# Shaping a minibinder interface for an LprI domain protein

Target, a lysozyme inhibitor LprI N-terminal domain-containing protein: MKKIMAFILLSYSAAPFALQIDRNNLYSPAYTKCLDNAKGEHPSVMSCIEDEKILLRKMSLERLHDDIHDDEQTKLALKIKNMDSMWALFVREKCTVILELGGQRGEMLKGDCEVREEIERLRYIREIFIESEI

Starting minibinder, 91 residues: SSSEAFDEAMDRLDEILKMDDPEEIVEEFEDLLEMADEVVEGKEDNPELQEIAEKKKEEKKAQIRAFLDPESRDFREAIKLAQELIYAITV

Predicted structure:
Amino acid sequence: MKKIMAFILLSYSAAPFALQIDRNNLYSPAYTKCLDNAKGEHPSVMSCIEDEKILLRKMSLERLHDDIHDDEQTKLALKIKNMDSMWALFVREKCTVILELGGQRGEMLKGDCEVREEIERLRYIREIFIESEI
Amino acid sequence: SSSEAFDEAMDRLDEILKMDDPEEIVEEFEDLLEMADEVVEGKEDNPELQEIAEKKKEEKKAQIRAFLDPESRDFREAIKLAQELIYAITV
């Protein structure tokens, strides 16, 4: 638990890169740069998180909009809407667990959890609408 | 069409993010909520989808308006809820 706090502490200590949590190259370069510029300051980190969530959600919505044609795919549309509802409930529970880390740090880690879940959801959406890429 | 409504609504959200005047922002959100009503009214060909969209629309409109209220204002949260609204009514 205290080691999870450590990568946010590195952001506060003005380390060369504020966050060291992009282990699978999940984050966009823009998000990583935003977090580095925030230097672990809570208002700035939260601004980066909120802006990235909005961008990721826009990309997900645009992809779904492009590929689901409601007058011919009512069953698919209903299935995806149900999946999104269940996904949203799960993400809320999963990322809220992190608030037990407490204070402003818990909020930043919860927000980061939510960004990671949006990235995974966007990847899933892209995969189900791409037949095959080798 | 639903495709035109989606594109217009997403463009309006992008413009809201650039605005500075809270009164203009609130007005733009209210215009967006009115567009949502029109989009759902246009779904009569799929009654099951229309009913789901209507319920979610009213739920999201109420949530969005709570974040437009000066006492609990949070425009970024309202933007996120508006994205959910647009998805609920256009897919």

The site was a largely helical surface of the target, where hydrophobic Ile54, Leu61, Leu64 and Leu78 lay among charged residues such as Glu50, Asp51, Lys53, Arg57, Lys58 and Lys81. The binder met it mainly through helices 1 and 4. Every structure and outcome described here was computed, and none was measured. Each step mutated the reference, meaning the best design up to that point, and was compared with it.

## Helix 4 and the interface margins

Step 1 mutated binder serine 2 to tryptophan and lysine 80 to tyrosine. Ser2, in helix 1, grazed target His65, while Lys80, in helix 4, formed a salt bridge with target Glu50, touched Ile54 and lay near the like-charged Lys53. Predicted binding was essentially unchanged, and the reference stayed. Tyr80 rested against target Lys53 and Arg57 and hydrogen-bonded to Arg57 and Glu118, perhaps offsetting the lost salt bridge.

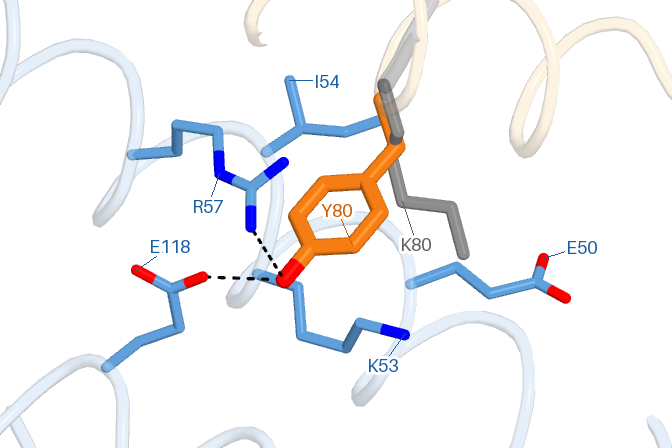
Binder lysine 80 (gray) to tyrosine (orange), with target Glu50, Lys53, Ile54, Arg57 and Glu118 in blue. Throughout, dashed lines are the polar contacts of just the one model drawn; the text goes by what most predictions agree on, which may be fewer bonds.

Step 2 changed binder methionine 10 to glutamine and asparagine 46 to serine. Met10 had leaned on target Lys58 from helix 1, and Asn46 had hydrogen-bonded to target Thr74 from a loop. Predicted binding was greatly reduced. The complex could not be modelled reliably, so no contacts were available to explain the loss.

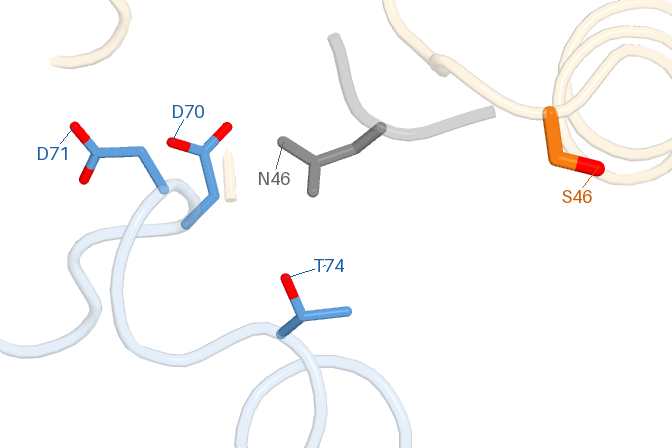
Binder asparagine 46 to serine, overlaid on the reference pose, with target Asp70, Asp71 and Thr74.

In step 3, binder helix 4 received glutamate 77 to aspartate and glutamine 83 to aspartate. Glu77 had sat near target Glu50; Gln83 had touched target Ile54, Arg57 and Leu61 and hydrogen-bonded to the Ile54 backbone. The pair was expected to hurt binding severely. No dependable pose emerged, although burying a short, charged side chain at position 83 was a plausible cost.

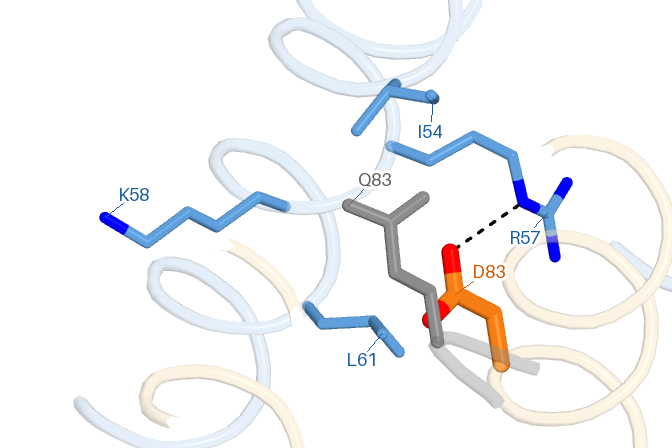
Binder glutamine 83 to aspartate, with target Ile54, Arg57, Lys58 and Leu61.

Step 4 combined binder glutamine 83 to methionine with tyrosine 87 to phenylalanine. Tyr87, a helical turn beyond Gln83, had contacted target Leu61, Leu64, Lys81 and Asp84. Predicted binding improved, and both mutations entered the reference. Met83 lay against target Ile54, Arg57 and Lys58, while Phe87 retained target Leu61, Leu64 and Lys81. Less polar side chains probably suited these hydrophobic residues and the carbon stems of their basic neighbours, though neither mutation was tested alone.

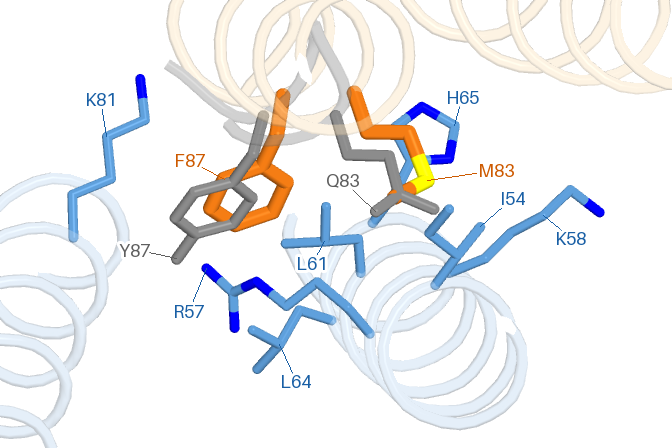
Binder glutamine 83 to methionine and tyrosine 87 to phenylalanine, with target Ile54, Arg57, Leu61, Leu64 and Lys81.

Step 5 mutated the binder's terminal valine 91 to leucine. Valine had touched target His65, Ile68 and Lys81, with a hydrogen bond from its backbone to Lys81. Predicted binding was about the same, and valine was kept. Leucine contacted only target Ile68 and Lys81, suggesting some tolerance at the chain end.

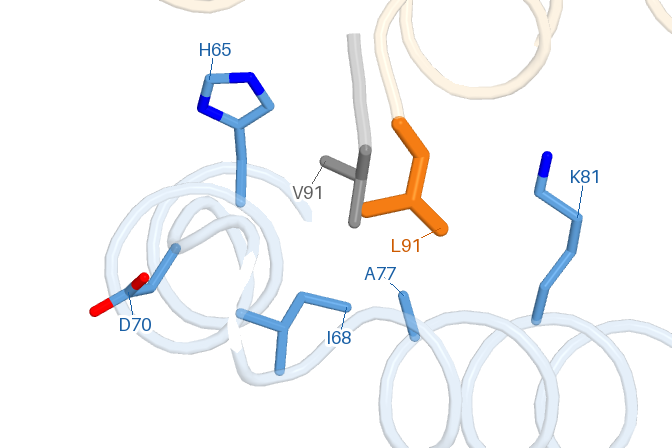
Binder valine 91 to leucine, with target His65, Ile68 and Lys81.

Step 6 changed binder lysine 80 to leucine, replacing the charge beside target Glu50 and Lys53. This single mutation was expected to help binding and was carried forward. Leu80 nestled against target Lys53, Ile54 and Arg57, and binder Arg76 gained contact with target Glu50. Nonpolar packing and relief of repulsion from Lys53 apparently outweighed the salt bridge.

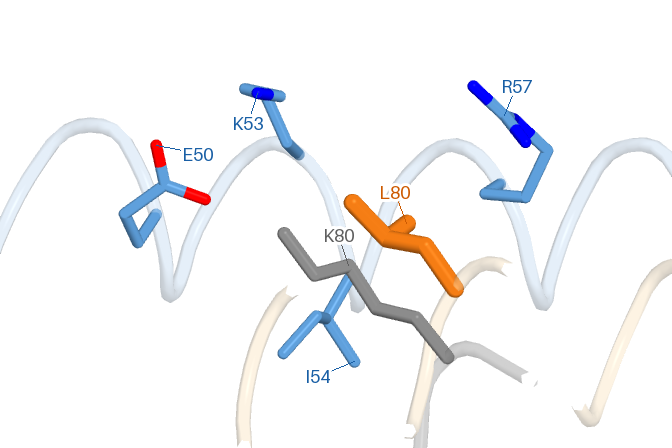
Binder lysine 80 to leucine, with target Glu50, Lys53, Ile54 and Arg57.

## Side chains facing target Arg57 and Leu61

Step 7 paired binder serine 2 to lysine with methionine 83 to leucine. Ser2 had skimmed target His65, and Met83 had contacted target Ile54, Arg57 and Lys58. Predicted binding was reduced. Lys2 remained peripheral, but Leu83 lost target Ile54 and binder Phe6 lost target Leu61. Branched leucine may have fitted less well than flexible methionine, although an effect of Lys2 could not be excluded.

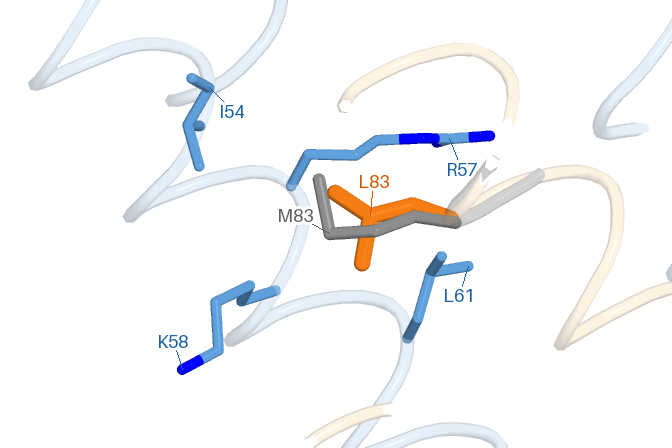
Binder methionine 83 to leucine, with target Ile54, Arg57, Lys58 and Leu61.

Step 8 introduced binder glutamate 44 to arginine, in a loop position without persistent target contact, and methionine 83 to glutamine, beside target Ile54. Predicted binding was roughly unchanged, so neither was adopted. Arg44 remained uninvolved. Gln83 touched target Arg57 and recovered its hydrogen bond to the Ile54 backbone, possibly compensating for lost packing.

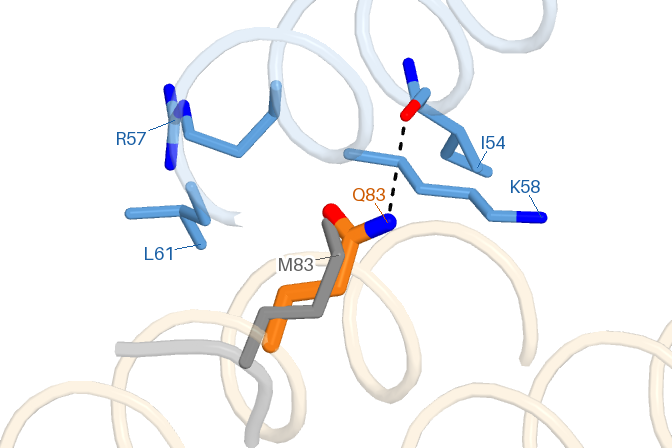
Binder methionine 83 to glutamine, with target Ile54, Arg57, Lys58 and Leu61.

Step 9 mutated binder leucine 80 to phenylalanine, at the contact with target Lys53, Ile54 and Arg57. Predicted binding fell. The ring touched the same residues, so the contacts did not explain the decline; a poorer fit of the larger, flat side chain was one possibility.

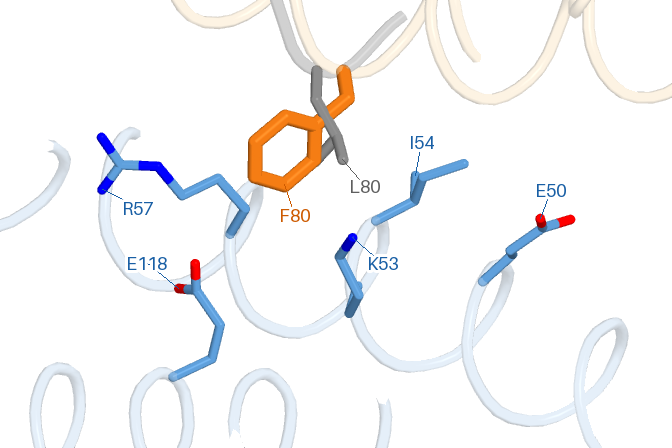
Binder leucine 80 to phenylalanine, with target Lys53, Ile54 and Arg57.

Step 10 changed binder serine 2 to leucine and phenylalanine 87 to tyrosine. Ser2 had brushed target His65, while Phe87 in this reference met target Leu61, Leu64 and Asp84. The combination was expected to hurt binding. Leu2 only grazed target Asp70, and Tyr87 touched target Leu61, Leu64 and Lys81. Its hydroxyl found no hydrogen bond with the target, a possible penalty beside leucines.

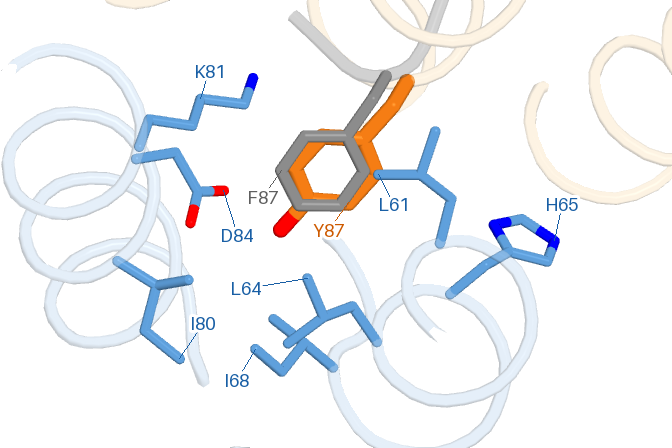
Binder phenylalanine 87 to tyrosine, with target Leu61, Leu64, Lys81 and Asp84.

## Helix 3 and the patch around target Leu64

Step 11 altered binder helix 3 with alanine 53 to leucine and alanine 66 to glutamate. Neither alanine had made lasting contact with the target. Predicted binding improved, and this design became the reference. The new residues also stayed off the target, but binder Leu49 gained target Leu78, and binder Phe87 gained target His65 and Ile68 as binder Val91 released them. Binder Ala88 lost its backbone hydrogen bond to target Lys81. The benefit was presumably indirect, perhaps through altered helix packing, and could not be assigned to either mutation.

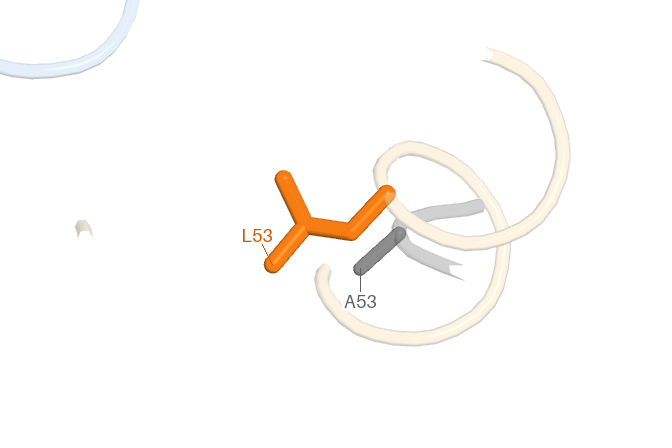
Binder alanine 53 to leucine, with no target residue near enough to be drawn.

Step 12 combined binder leucine 17 to glutamine with phenylalanine 87 to alanine. Leu17, in helix 1, had touched target Ile54, and Phe87 had spanned target Leu61, Leu64, His65, Ile68, Lys81 and Asp84. Predicted binding was reduced. Gln17 still reached Ile54, whereas Ala87 kept only Leu61 and a backbone hydrogen bond to Lys81. Loss of the ring's broad coverage was the likelier cause.

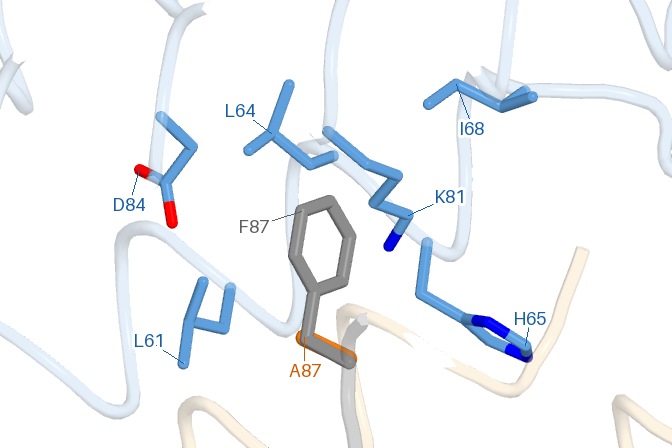
Binder phenylalanine 87 to alanine, with target Leu61, Leu64, His65, Ile68 and Lys81.

## The adjoining faces of helices 1 and 4

Step 13 mutated binder phenylalanine 6 to leucine and methionine 10 to leucine, both in helix 1. Phe6 had covered target Leu61, Glu62 and His65, with Met10 also on Leu61. These mutations were expected to hurt binding. Leu6 retained only target His65, and Leu10 shifted to target Lys58 and Glu62. Neither now touched Leu61, which probably weakened hydrophobic packing.

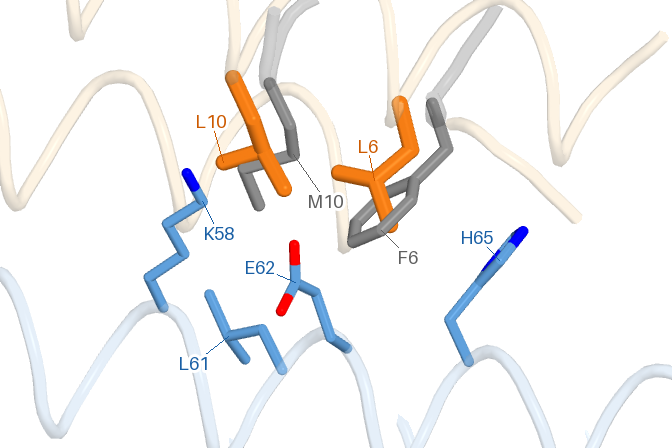
Binder phenylalanine 6 to leucine and methionine 10 to leucine, with target Lys58, Leu61, Glu62 and His65.

Step 14 changed binder serine 1 to tryptophan and phenylalanine 6 to isoleucine. Ser1 had no stable target partner, unlike Phe6 on target Leu61, Glu62 and His65. Predicted binding dropped sharply. Trp1 found no partner either, Ile6 reached only His65, and binder Phe87 lost that histidine. The smaller, branched side chain seemed unable to replace the ring, though Trp1 may have contributed.

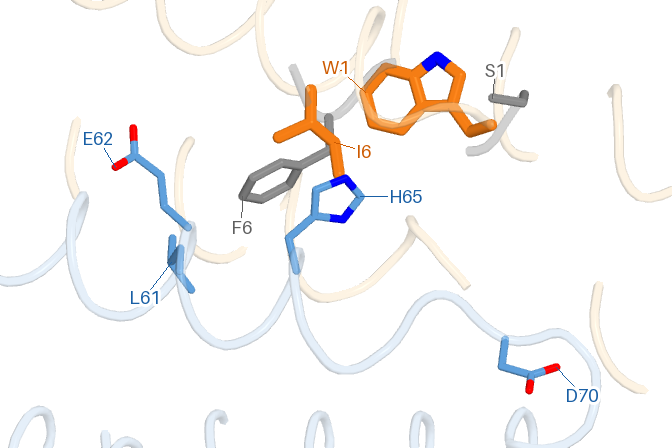
Binder serine 1 to tryptophan and phenylalanine 6 to isoleucine, with target Leu61, Glu62, His65 and Asp70.

Step 15 introduced leucine 80 to lysine and alanine 88 to tryptophan in binder helix 4. Leu80 had lain against target Lys53, Ile54 and Arg57, and Ala88 had just reached target Lys81. Predicted binding was reduced. Trp88 contacted target Leu78, Lys81 and Asn82 and hydrogen-bonded to Ser85. Lys80 regained its salt bridge to target Glu50, but lost Arg57 and again approached Lys53. As step 6 suggested, lysine was probably a liability here; the effect of tryptophan alone remained unknown.

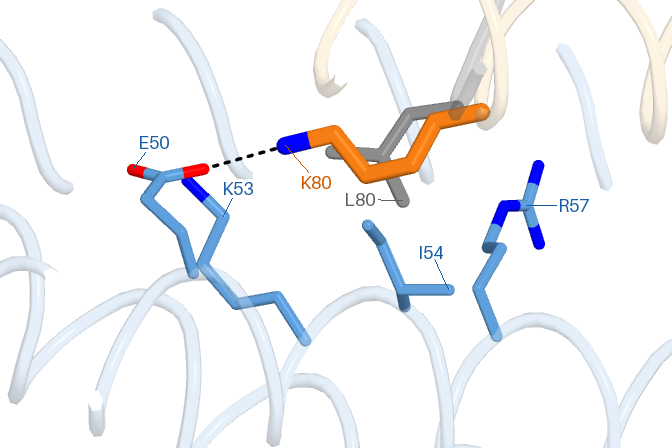
Binder leucine 80 to lysine, with target Glu50, Lys53, Ile54 and Arg57.

Step 16 paired binder phenylalanine 6 to serine with leucine 17 to tyrosine. The former had touched target Leu61, Glu62 and His65, the latter target Ile54. A large reduction in predicted binding followed. Tyr17 kept Ile54 and added a hydrogen bond to target Asp51, while Ser6 held only His65. As with the other replacements at position 6, the missing aromatic surface was the likely problem.

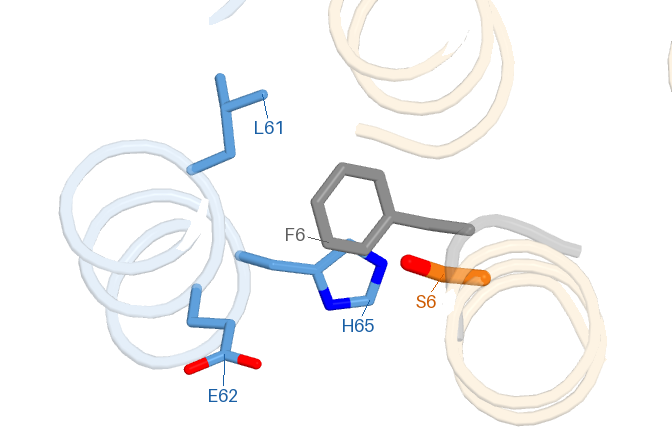
Binder phenylalanine 6 to serine, with target Leu61, Glu62 and His65.

## Helix 3 and the middle of helix 4

Step 17 mutated binder glutamine 63 to lysine and methionine 83 to glutamine. Gln63, in helix 3, had no consistent target contact; Met83 had rested on target Ile54, Arg57 and Lys58. Predicted binding declined. Gln83 made the same contacts as in step 8, while binder Leu49 and Phe87 lost target Leu78 and His65, respectively. Because glutamine had been tolerated earlier, Lys63 or the changed reference may have mattered.

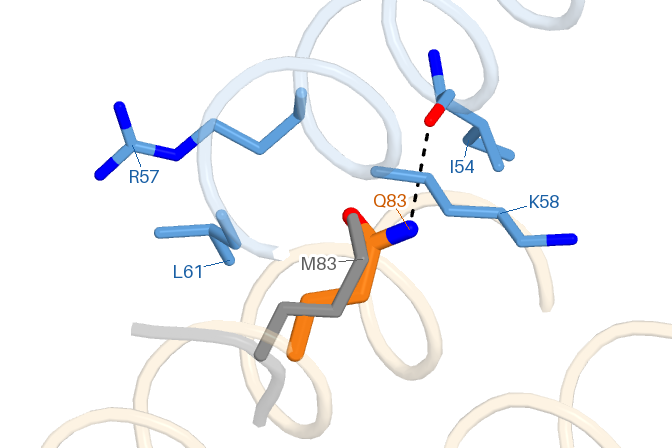
Binder methionine 83 to glutamine, beside target Ile54, Arg57, Lys58 and Leu61.

Step 18 changed binder glutamine 63 to isoleucine, outside the contact surface, and glutamate 84 to alanine. Glu84 had formed a salt bridge with target Arg57 while lying near the like-charged target Asp84. The pair was expected to hurt binding greatly. The binder could not be placed with confidence. Removing the salt bridge was a plausible cause, but so was disturbing helix 3.

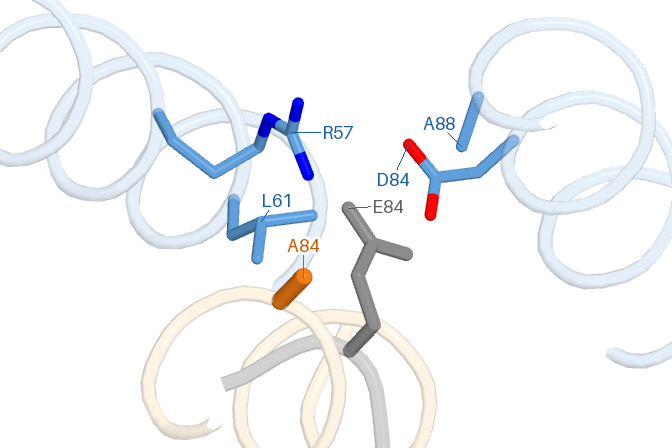
Binder glutamate 84 to alanine, overlaid on the reference pose, with target Arg57, Leu61, Asp84 and Ala88.

Step 19 mutated binder methionine 83 to tyrosine, at the contact with target Ile54, Arg57 and Lys58. Predicted binding was strongly reduced. Tyr83 exchanged target Ile54 for Leu61, binder Phe87 lost target His65 and Ile68, and binder Leu49 lost target Leu78. The bulky ring probably shifted the binder on the site.

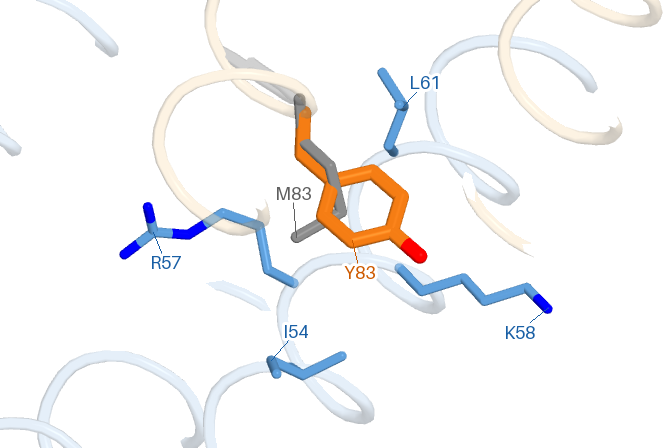
Binder methionine 83 to tyrosine, with target Ile54, Arg57, Lys58 and Leu61.

## The whole interface

The best design was the reference established in step 11: SSSEAFDEAMDRLDEILKMDDPEEIVEEFEDLLEMADEVVEGKEDNPELQEILEKKKEEKKAQIREFLDPESRDFREAILLAMELIFAITV

It carried alanine 53 to leucine, alanine 66 to glutamate, lysine 80 to leucine, glutamine 83 to methionine and tyrosine 87 to phenylalanine. Its predicted binding was much improved over the start, and its interface was modelled with confidence.

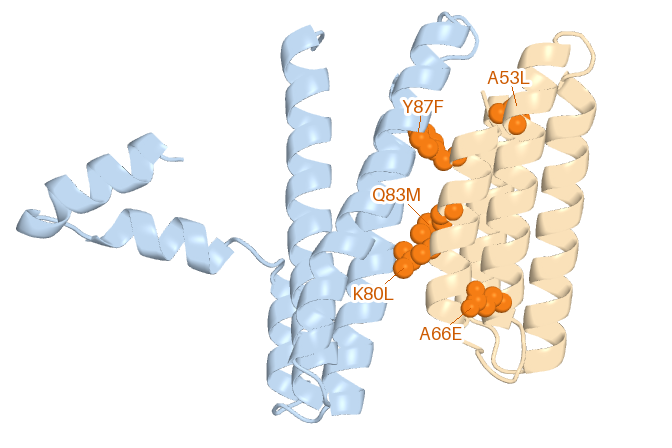
The final complex, with the target pale blue, the binder pale orange and side chains differing from the start as orange spheres.

The predictions favored a well-fitted nonpolar face along target Ile54, Leu61 and Leu64 and the stems of nearby basic residues. On binder helix 4, this meant leucine at 80, a flexible, unbranched side chain at 83 (methionine, with glutamine tolerated in one setting) and phenylalanine at 87. On helix 1, they favored keeping Phe6 and Met10 against target Leu61, although both were changed only alongside other mutations. Binder Leu53 and Glu66 were favored as a pair despite lying outside the interface.

Salt bridges bordered this face, joining binder Asp14, Arg76 and Glu84 to target Lys58, Asp51 and Arg57, respectively; their separate contributions were not isolated. Single mutations argued against lysine or phenylalanine at binder position 80 and especially tyrosine at 83. Paired mutations also cautioned against aspartate or leucine at 83, smaller residues at 6, alanine or tyrosine at 87, and removal of Glu84.